# Editing a minibinder against a zinc-finger protein

Our target is a zinc-finger domain-containing protein from Eubacteriales.

Target sequence: MQPKYEPSPTPAPNEEAPRGPRCFRCLLSETDHTLYETVRAYIDSLSPELRVPDALYRERLAACTSCKNLINGLCGLCGCFVEARAAKTGSRCPAAAPRW

Starting minibinder: NMFIKYLKQVHLMIYKLFLAGKLSKKEIKRIAKRKIKSLPLSKREKKRMIEIANALIDDMFSQ

In silico complex, binder last:
């Protein structure tokens, strides 16, 4: 189970009212379902051998949700959606001390 | 926060272009760069966003 930080008001502008899951260190699946569905379609288009097993995927995401670099579904180091990057067998955490 | 908002829009465009399967890596990079240059962002923000977009596109085509 990924650690969940409190829903908190993001200091970002209020143009998209994040009244539901308001989470600075949240995943797309929690805060931007339309974009998440597109990212999911990309992941599903990959050959099965290019996707990590679900257990490993959950472990990678748990590491990202506890990471200081997670900002609104994006990793601040690479600017990628962690839900897409963590799904791929060829990917590695971009930190100097990788978390996965 | 306008950076994050626009970055999400650029990501969405890139994913949709890739999934359509009609354009080369170079063509998608060109479209992304053109879109980013049109955004109301600073020169530094645009440069960073182009770097991010190019890295994503490279990764998508490395599979």
């Amino acid at each position: 189970m990924q650690p969940k930080y409190e829903p908190s008001p993001t200091p970002a502008p209020n143009e998209e009212a994040p009244r539901g899951p308001r989470c600075f260190r949240c995943l797309l699946s929690e805060t931007d379902h339309t974009l998440y569905e597109t990212v999911r379609a990309y992941i599903d288009s990959l050959s099965p051998e290019l996707r990590v097993p679900d257990a490993l995927y959950r472990e990678r995401l748990a590491a990202c949700t506890s990471c200081k670099n997670l900002i609104n579904g994006l990793c601040g180091l690479c600017g990628c959606f962690v839900e897409a990057r963590a799904a791929k067998t060829g990917s590695r955490c971009p930190a100097a001390a990788p978390r996965w | 926060n306008m950076f994050i908002k626009y970055l999400k829009q650029v990501h969405l465009m890139i994913y949709k272009l890739f999934l359509a399967g009609k354009l080369s890596k170079k063509e998608i990079k060109r479209i992304a760069k053109r879109k980013i240059k049109s955004l109301p962002l600073s020169k530094r923000e645009k440069k960073r966003m182009i770097e991010i977009a190019n890295a994503l596109i490279d990764d998508m085509f490395s599979q």

Every structure and binding effect we will see comes from computation rather than measurement.

## Round 1: Y15R/L19T

We begin on the binder's first helix, where Y15 rests against target T38, V39, Y42 and F81, and L19 against A41 and Y42.

Carrying Y15R/L19T, the binder is predicted to bind far worse than the starting design, which remains our working design. No reliable placement emerges. Charged and polar side chains probably suit this largely nonpolar patch poorly.

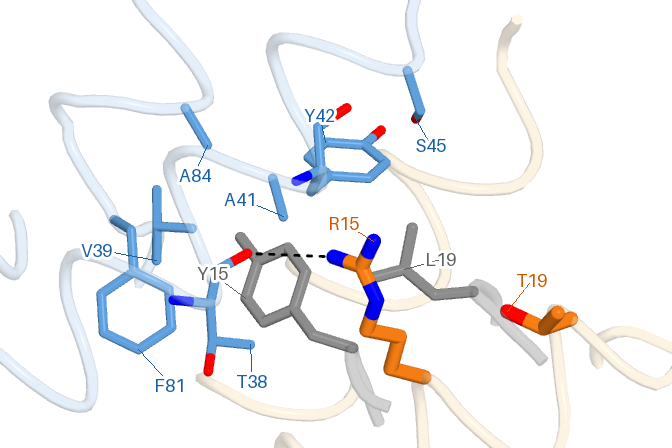
Y15R/L19T near target T38, V39, A41 and Y42, with old side chains gray, new ones orange and target residues blue. Here and below, any dashes link polar atoms that lie close in one sampled model; the text goes by what most predictions agree on, which may be fewer bonds.

## Round 2: L19I/L23A

Binder L19 lies against target A41 and Y42, while L23, in a loop, makes no lasting contact.

The model's output for L19I/L23A is essentially unaltered binding, so we keep the working design. I19 meets the same partners, and A23 stays clear of the target. Isoleucine matches leucine in size and greasiness, which plausibly explains the tolerance.

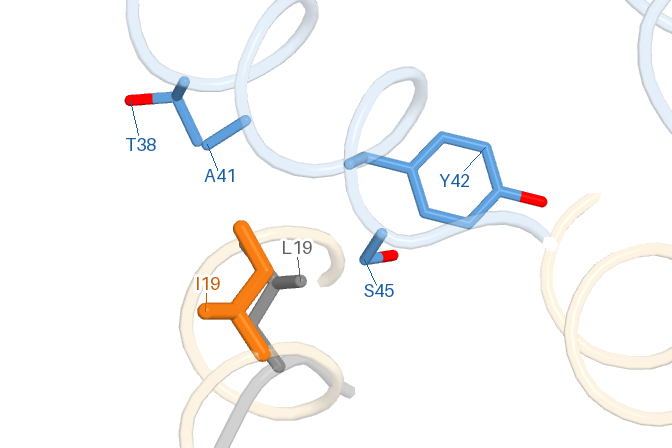
L19I beside target A41 and Y42.

## Round 3: H11S/Q63Y

Binder H11 hydrogen-bonds to the backbone of target G79 and leans on C80 and F81. The terminal Q63 touches target L50.

The bottom line on H11S/Q63Y is poorer predicted binding, and we set it aside. S11 keeps the hydrogen bond and F81 but loses C80, while Y63 only grazes target L50 and K88. Contacts shift elsewhere too, with binder I4 leaving target N72 and L74. Perhaps histidine's ring fills space that serine cannot.

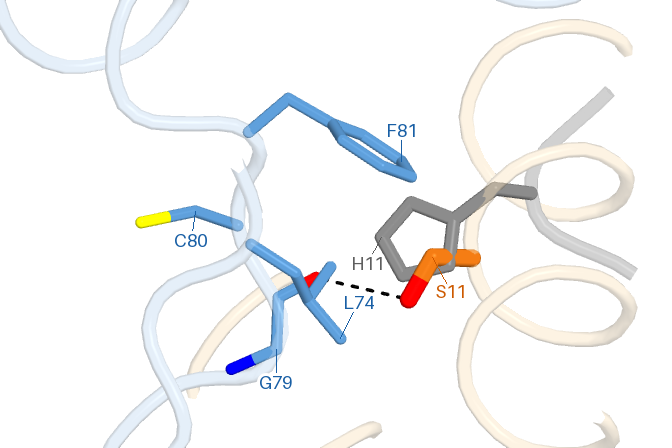
H11S near target G79, C80 and F81.

## Round 4: N1D/M60N

Binder N1 has no regular partner. M60, on the third helix, sits against target Y42.

With N1D/M60N, the binder is expected to bind much worse, so neither edit stays. D1 remains free, and N60 hydrogen-bonds to target Y42 and K88, while binder Y15 loses target F81. Why don't the new bonds help? Polar groups must give up water to form them, and that may be a poor trade for methionine's nonpolar contact.

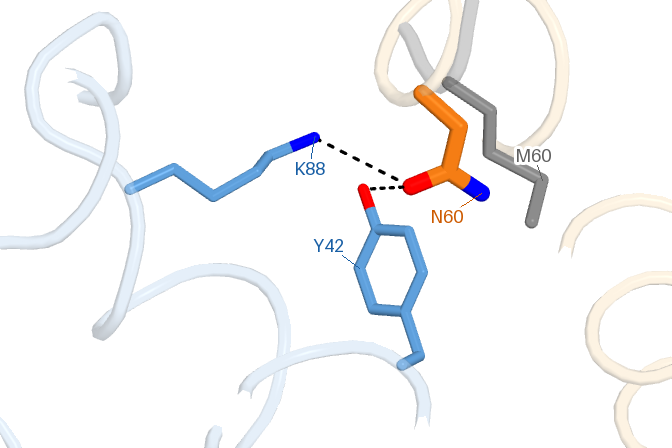
M60N with target Y42 and K88.

## Round 5: I4Q/R48N

Binder I4 contacts target N72 and L74, and R48 hydrogen-bonds to the backbone of target L77.

For I4Q/R48N, the model reports impaired binding, and the working design stands. Q4 touches target I71 and L74 and hydrogen-bonds to N72, but N48 loses hold of the target. Asparagine is probably too short to replace arginine, though a more polar position 4 could also contribute.

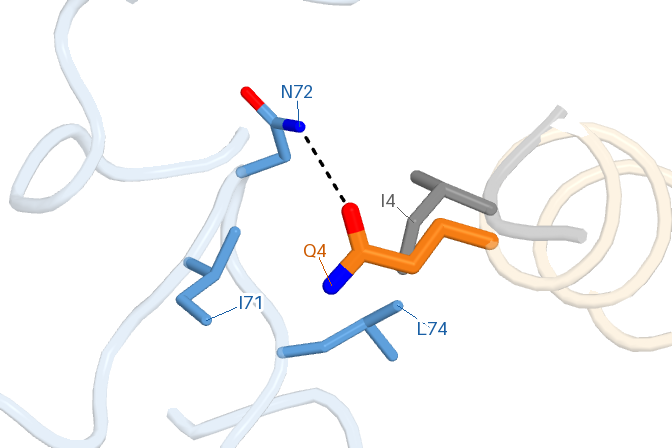
I4Q among target I71, N72 and L74.

## Round 6: Y15K/R48K

Here we change the binder tyrosine lying across target T38, V39, Y42 and F81, together with the arginine bonded to target L77.

The verdict on Y15K/R48K is far poorer computed binding, and we discard both. The model cannot place this variant with confidence. As in round 1, a flexible, charged chain replaces the ring at position 15, making that edit the likelier suspect.

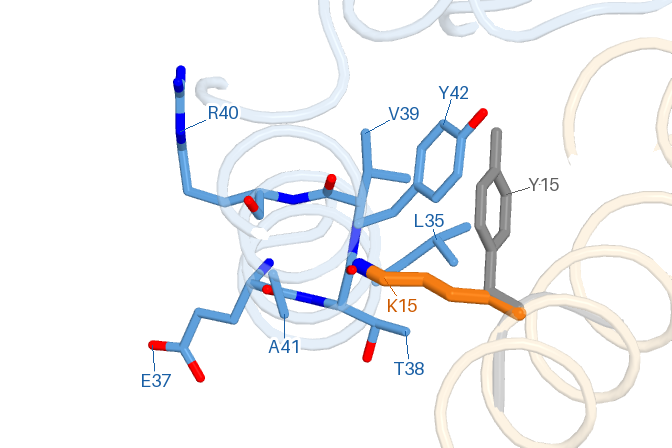
Y15K near target T38, V39 and Y42, with the variant laid onto the earlier design's pose.

## Round 7: L7Y/F18L

Binder L7 nestles against target L74, and F18 against target Y42.

Carrying L7Y/F18L, the binder is modelled as binding far worse, so we move on without them. L18 still meets Y42. Y7 keeps L74 and hydrogen-bonds to the backbone of target G79, but binder H11 loses its own bond there, and binder I4 loses L74. The bulky tyrosine may displace its neighbours, and leucine may cover Y42 less well than a ring.

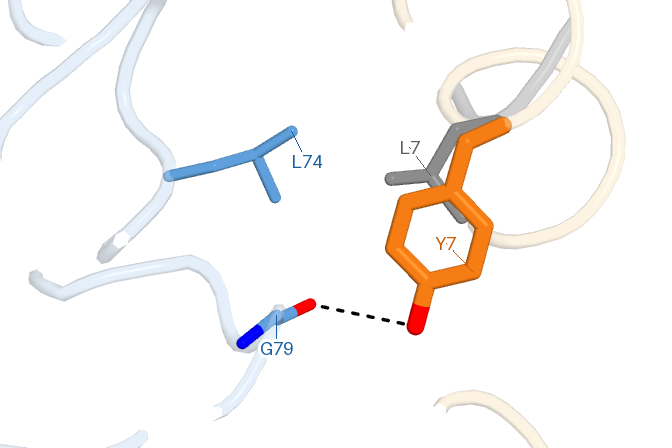
L7Y beside target L74 and G79.

## Round 8: K16F/L19F

Binder K16 just brushes target T38, while L19 contacts A41 and Y42.

The model's output for K16F/L19F is severely impaired binding, leaving the working design unchanged. There is no trustworthy arrangement to inspect. The added rings might crowd the target's helix, so greasiness alone seems insufficient here.

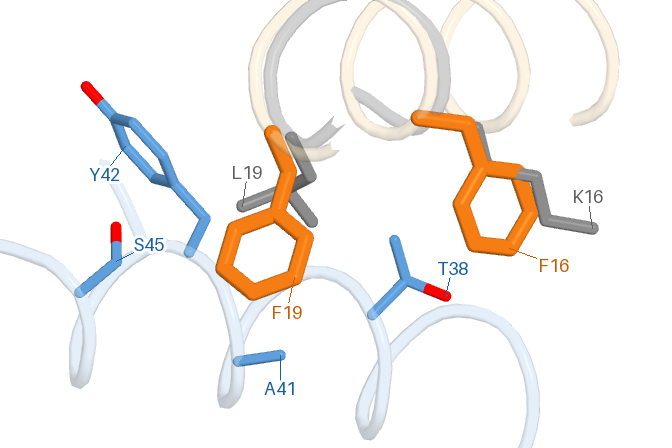
K16F/L19F near target T38, A41 and Y42.

## Round 9: M13F/D59E

Binder M13 has no consistent target contact. D59, on the third helix, forms a salt bridge with target K88.

The bottom line on M13F/D59E is improved predicted binding, and this becomes our working design. E59 now makes a salt bridge with target R85, a backbone hydrogen bond with K88 and a hydrogen bond with S91. Binder S62 also gains a backbone hydrogen bond with K88, although binder Y15 loses target F81.

Glutamate's extra carbon plausibly brings these partners within reach. F13 stays off the target, but it could affect the binder's fold, so we cannot divide the credit.

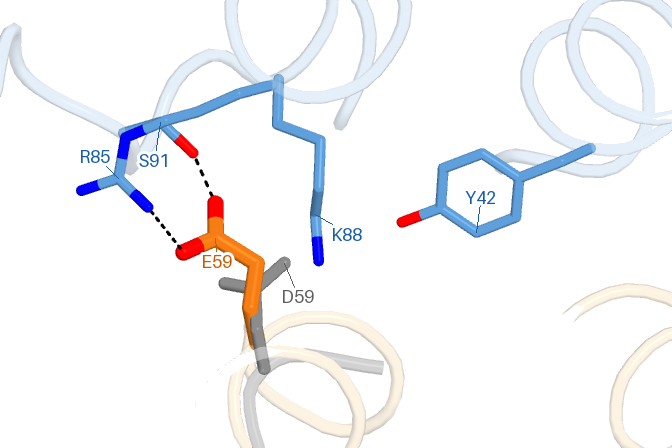
D59E with target R85, K88 and S91.

## Round 10: L12V/L19R

In our updated design, binder L12 lies along target T34, L35 and T38, and L19 meets A41 and Y42.

With L12V/L19R, the binder is expected to bind much worse, and we keep both leucines. V12 only skims L35 and T38, and R19 retains A41 but loses Y42. Both edits thin the contact with the target's helix, which probably accounts for the drop.

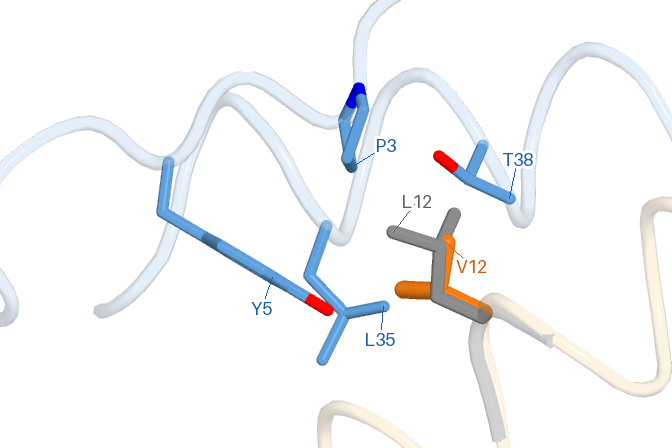
L12V near target L35 and T38, with the old binder laid onto the new pose.

## Round 11: F18Y/L19V

Binder F18 and L19 both touch target Y42, and L19 also reaches A41.

For F18Y/L19V, the model reports greatly impaired binding, so the working design stays. Both new residues keep Y42, but V19 loses A41. Since isoleucine was tolerated, valine may be just too small, or the added hydroxyl at 18 may be costly. The contacts leave so large a drop partly unexplained.

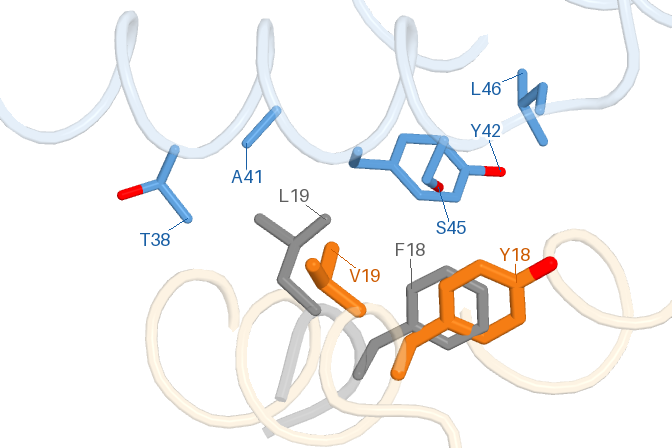
F18Y/L19V beside target A41 and Y42.

## Round 12: M60E/Q63I

Binder M60 rests on target Y42, while Q63 now only grazes target L50.

The verdict on M60E/Q63I is far poorer computed binding, and neither edit is kept. E60 touches and hydrogen-bonds to Y42, and I63 has no stable partner. Binder E59 gains a salt bridge with target K88, but both it and binder S62 lose their backbone bonds there. Binder Y15 also leaves target T38. As in round 4, a polar group at 60 seems a poor substitute for methionine.

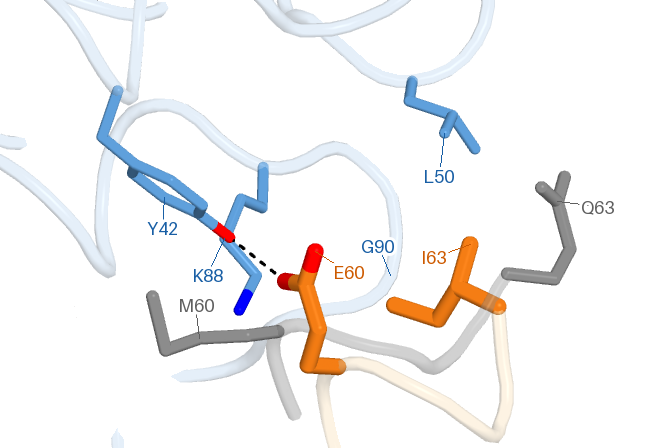
M60E/Q63I near target Y42, L50 and K88.

## Round 13: E59T/S62T

Binder E59 engages target R85, K88 and S91, and S62 has a backbone hydrogen bond with K88.

Carrying E59T/S62T, the binder is predicted to bind far worse, so we retain the working design. T59 keeps only the backbone bond with K88, and T62 makes just glancing contact. Threonine has neither glutamate's charge nor its length, which likely explains the loss of R85 and S91.

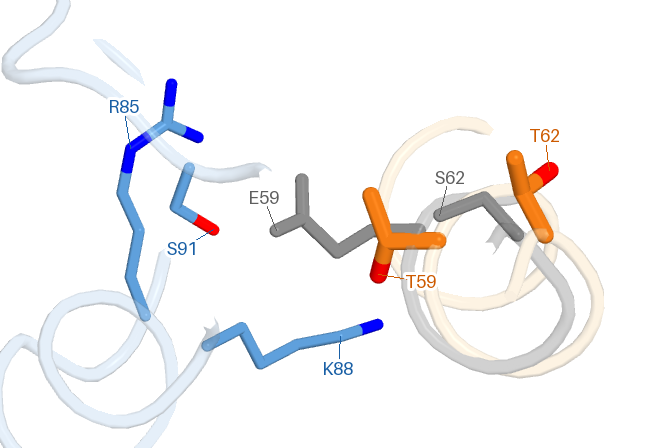
E59T/S62T with target R85, K88 and S91.

## Round 14: L7E/R48H

Binder L7 sits against target L74, and R48 by now only brushes target L77.

The model's output for L7E/R48H is severely impaired binding, and we drop the pair. E7 still touches L74, while H48 has no lasting contact. Binder H11 picks up L74, and Y15 regains target F81. With so little lost at 48, a charge pressed against the target's leucine is the more likely cost.

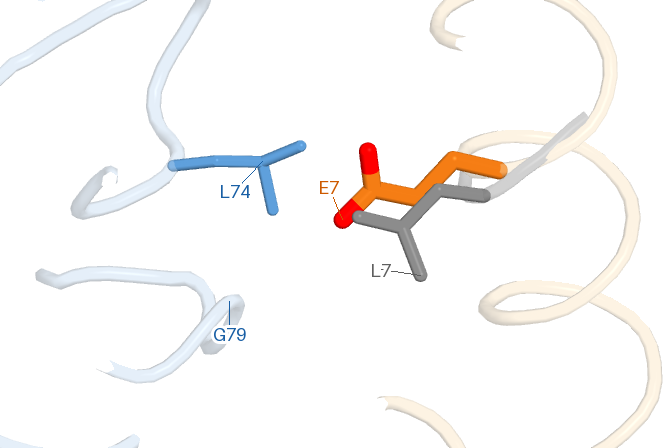
L7E near target L74 and G79.

## Round 15: G21D/L56N

Binder G21 lies in a loop and L56 on the third helix. Neither touches the target consistently.

The bottom line on G21D/L56N is improved predicted binding, and both join M13F/D59E in the working design. D21 stays away from the target, and N56 lightly touches target C80. Those contacts do not explain the gain, which might come from a subtle change in the binder's own shape.

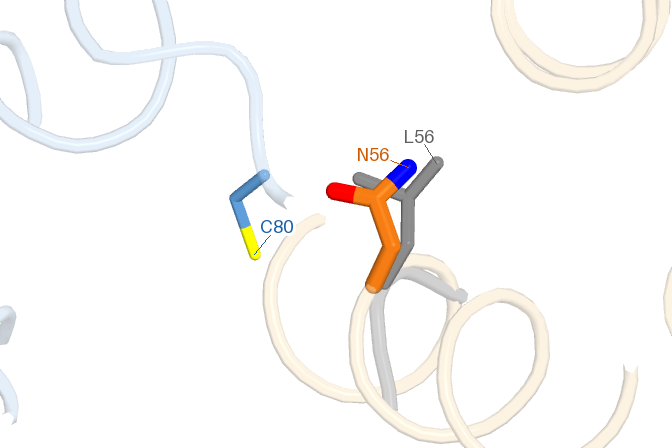
L56N beside target C80.

## Round 16: I4V/Q63E

Binder I4 contacts target L74, and Q63 skims target L50 and G90.

With I4V/Q63E, the binder is expected to bind about like the working design, which we keep. V4 makes faint contact with target N72 and L74, and E63 with L50. Both sit near the ends of the chain, where such conservative changes may matter little.

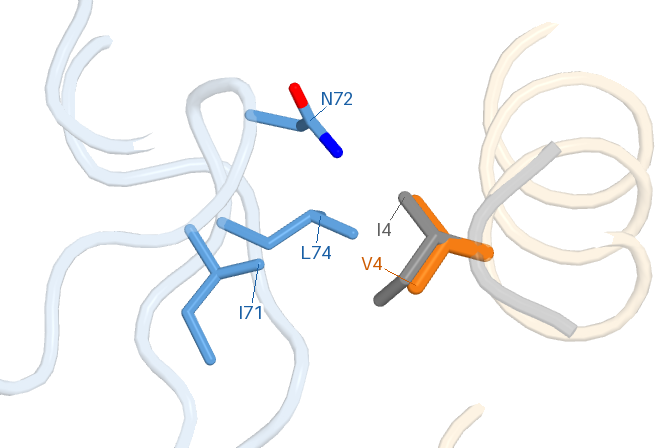
I4V near target I71, N72 and L74.

## Round 17: K16V/F18L

Binder K16 grazes target T38, and F18 lies against target Y42.

For K16V/F18L, the model reports greatly impaired binding, so neither is adopted. Both new residues keep their partners, and binder Y15 even gains target A84, so the contacts offer little explanation. F18L also appeared in round 7, which points toward the missing ring, although valine's reluctance to form helices could contribute.

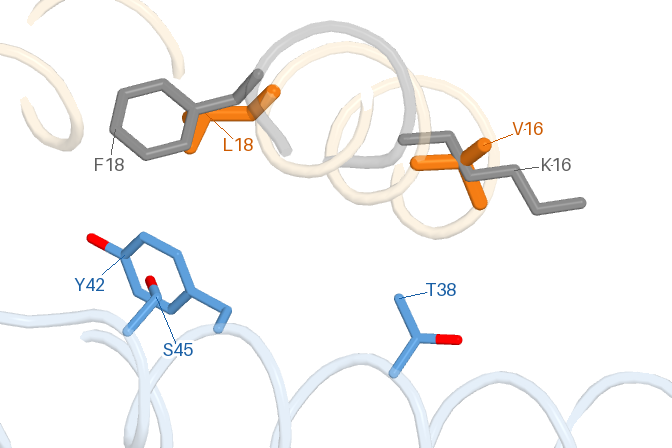
K16V/F18L near target T38 and Y42.

## Round 18: Y15T/F18I

Binder Y15 covers target V39 and Y42, with F18 also against Y42.

The verdict on Y15T/F18I is far poorer computed binding, and the working design stands. T15 touches only target T38, and I18 scarcely reaches Y42, though binder M60 gains a backbone hydrogen bond with it. These smaller, branched side chains probably leave uncovered the surface that the rings filled.

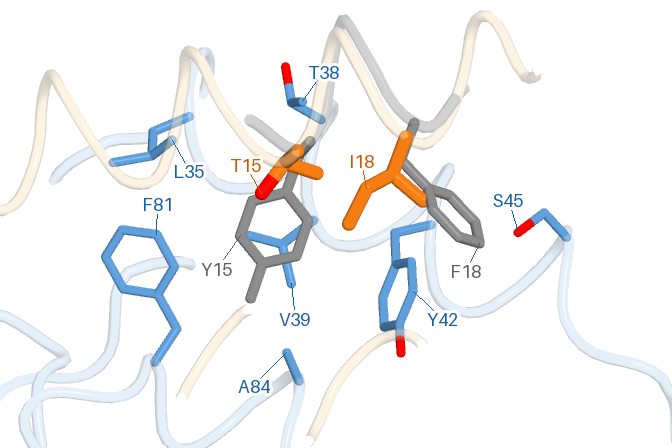
Y15T/F18I near target T38, V39 and Y42.

## What this target wants from a binder

Our best design carries M13F/G21D/L56N/D59E. It is predicted to bind far better than the start, with a confidently modelled interface.

Final sequence: NMFIKYLKQVHLFIYKLFLADKLSKKEIKRIAKRKIKSLPLSKREKKRMIEIANANIDEMFSQ

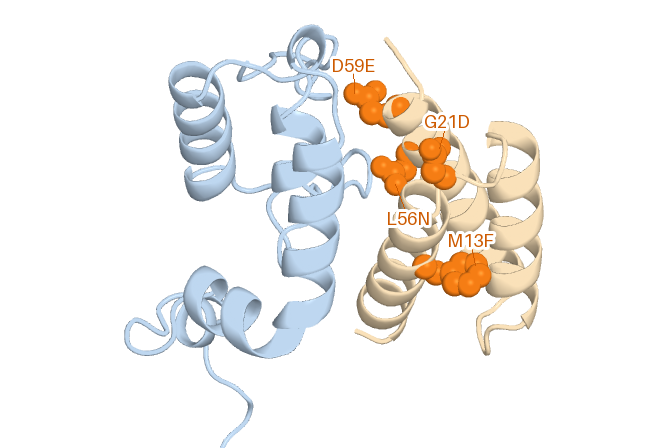
The whole final complex, with the target pale blue, the binder pale orange and side chains that differ from the start as orange spheres.

Because the edits came in pairs, our lessons about single positions are inferences.

The predictions favor a closely fitted, mostly nonpolar face on the binder's first helix. That means Y15 against target V39 and Y42, F18 against Y42, and leucine or isoleucine at 19 beside A41. They also favor leucine at 12, along the target's helix, and at 7, against target L74, where binder position 4 accepts isoleucine or valine. Binder H11 bonds to the backbone of target G79. Binder K8, which we never varied, forms a salt bridge with target D32.

At the binder's far end, the predictions favor a long acidic side chain at 59 for target R85 and S91, methionine at 60 against Y42, and serine at 62 bonding to K88. F13, D21 and N56 come with the predicted gains but have no clear role at the interface.

What should we avoid? The predictions disfavor charge at binder positions 7, 15 and 19, polar replacements for M60, and smaller side chains at 12, 15 and 18. Extra bulk at 7 or 19 also accompanies large losses. On this target, preserving the nonpolar fit appears to count for more than adding a hydrogen bond at its expense.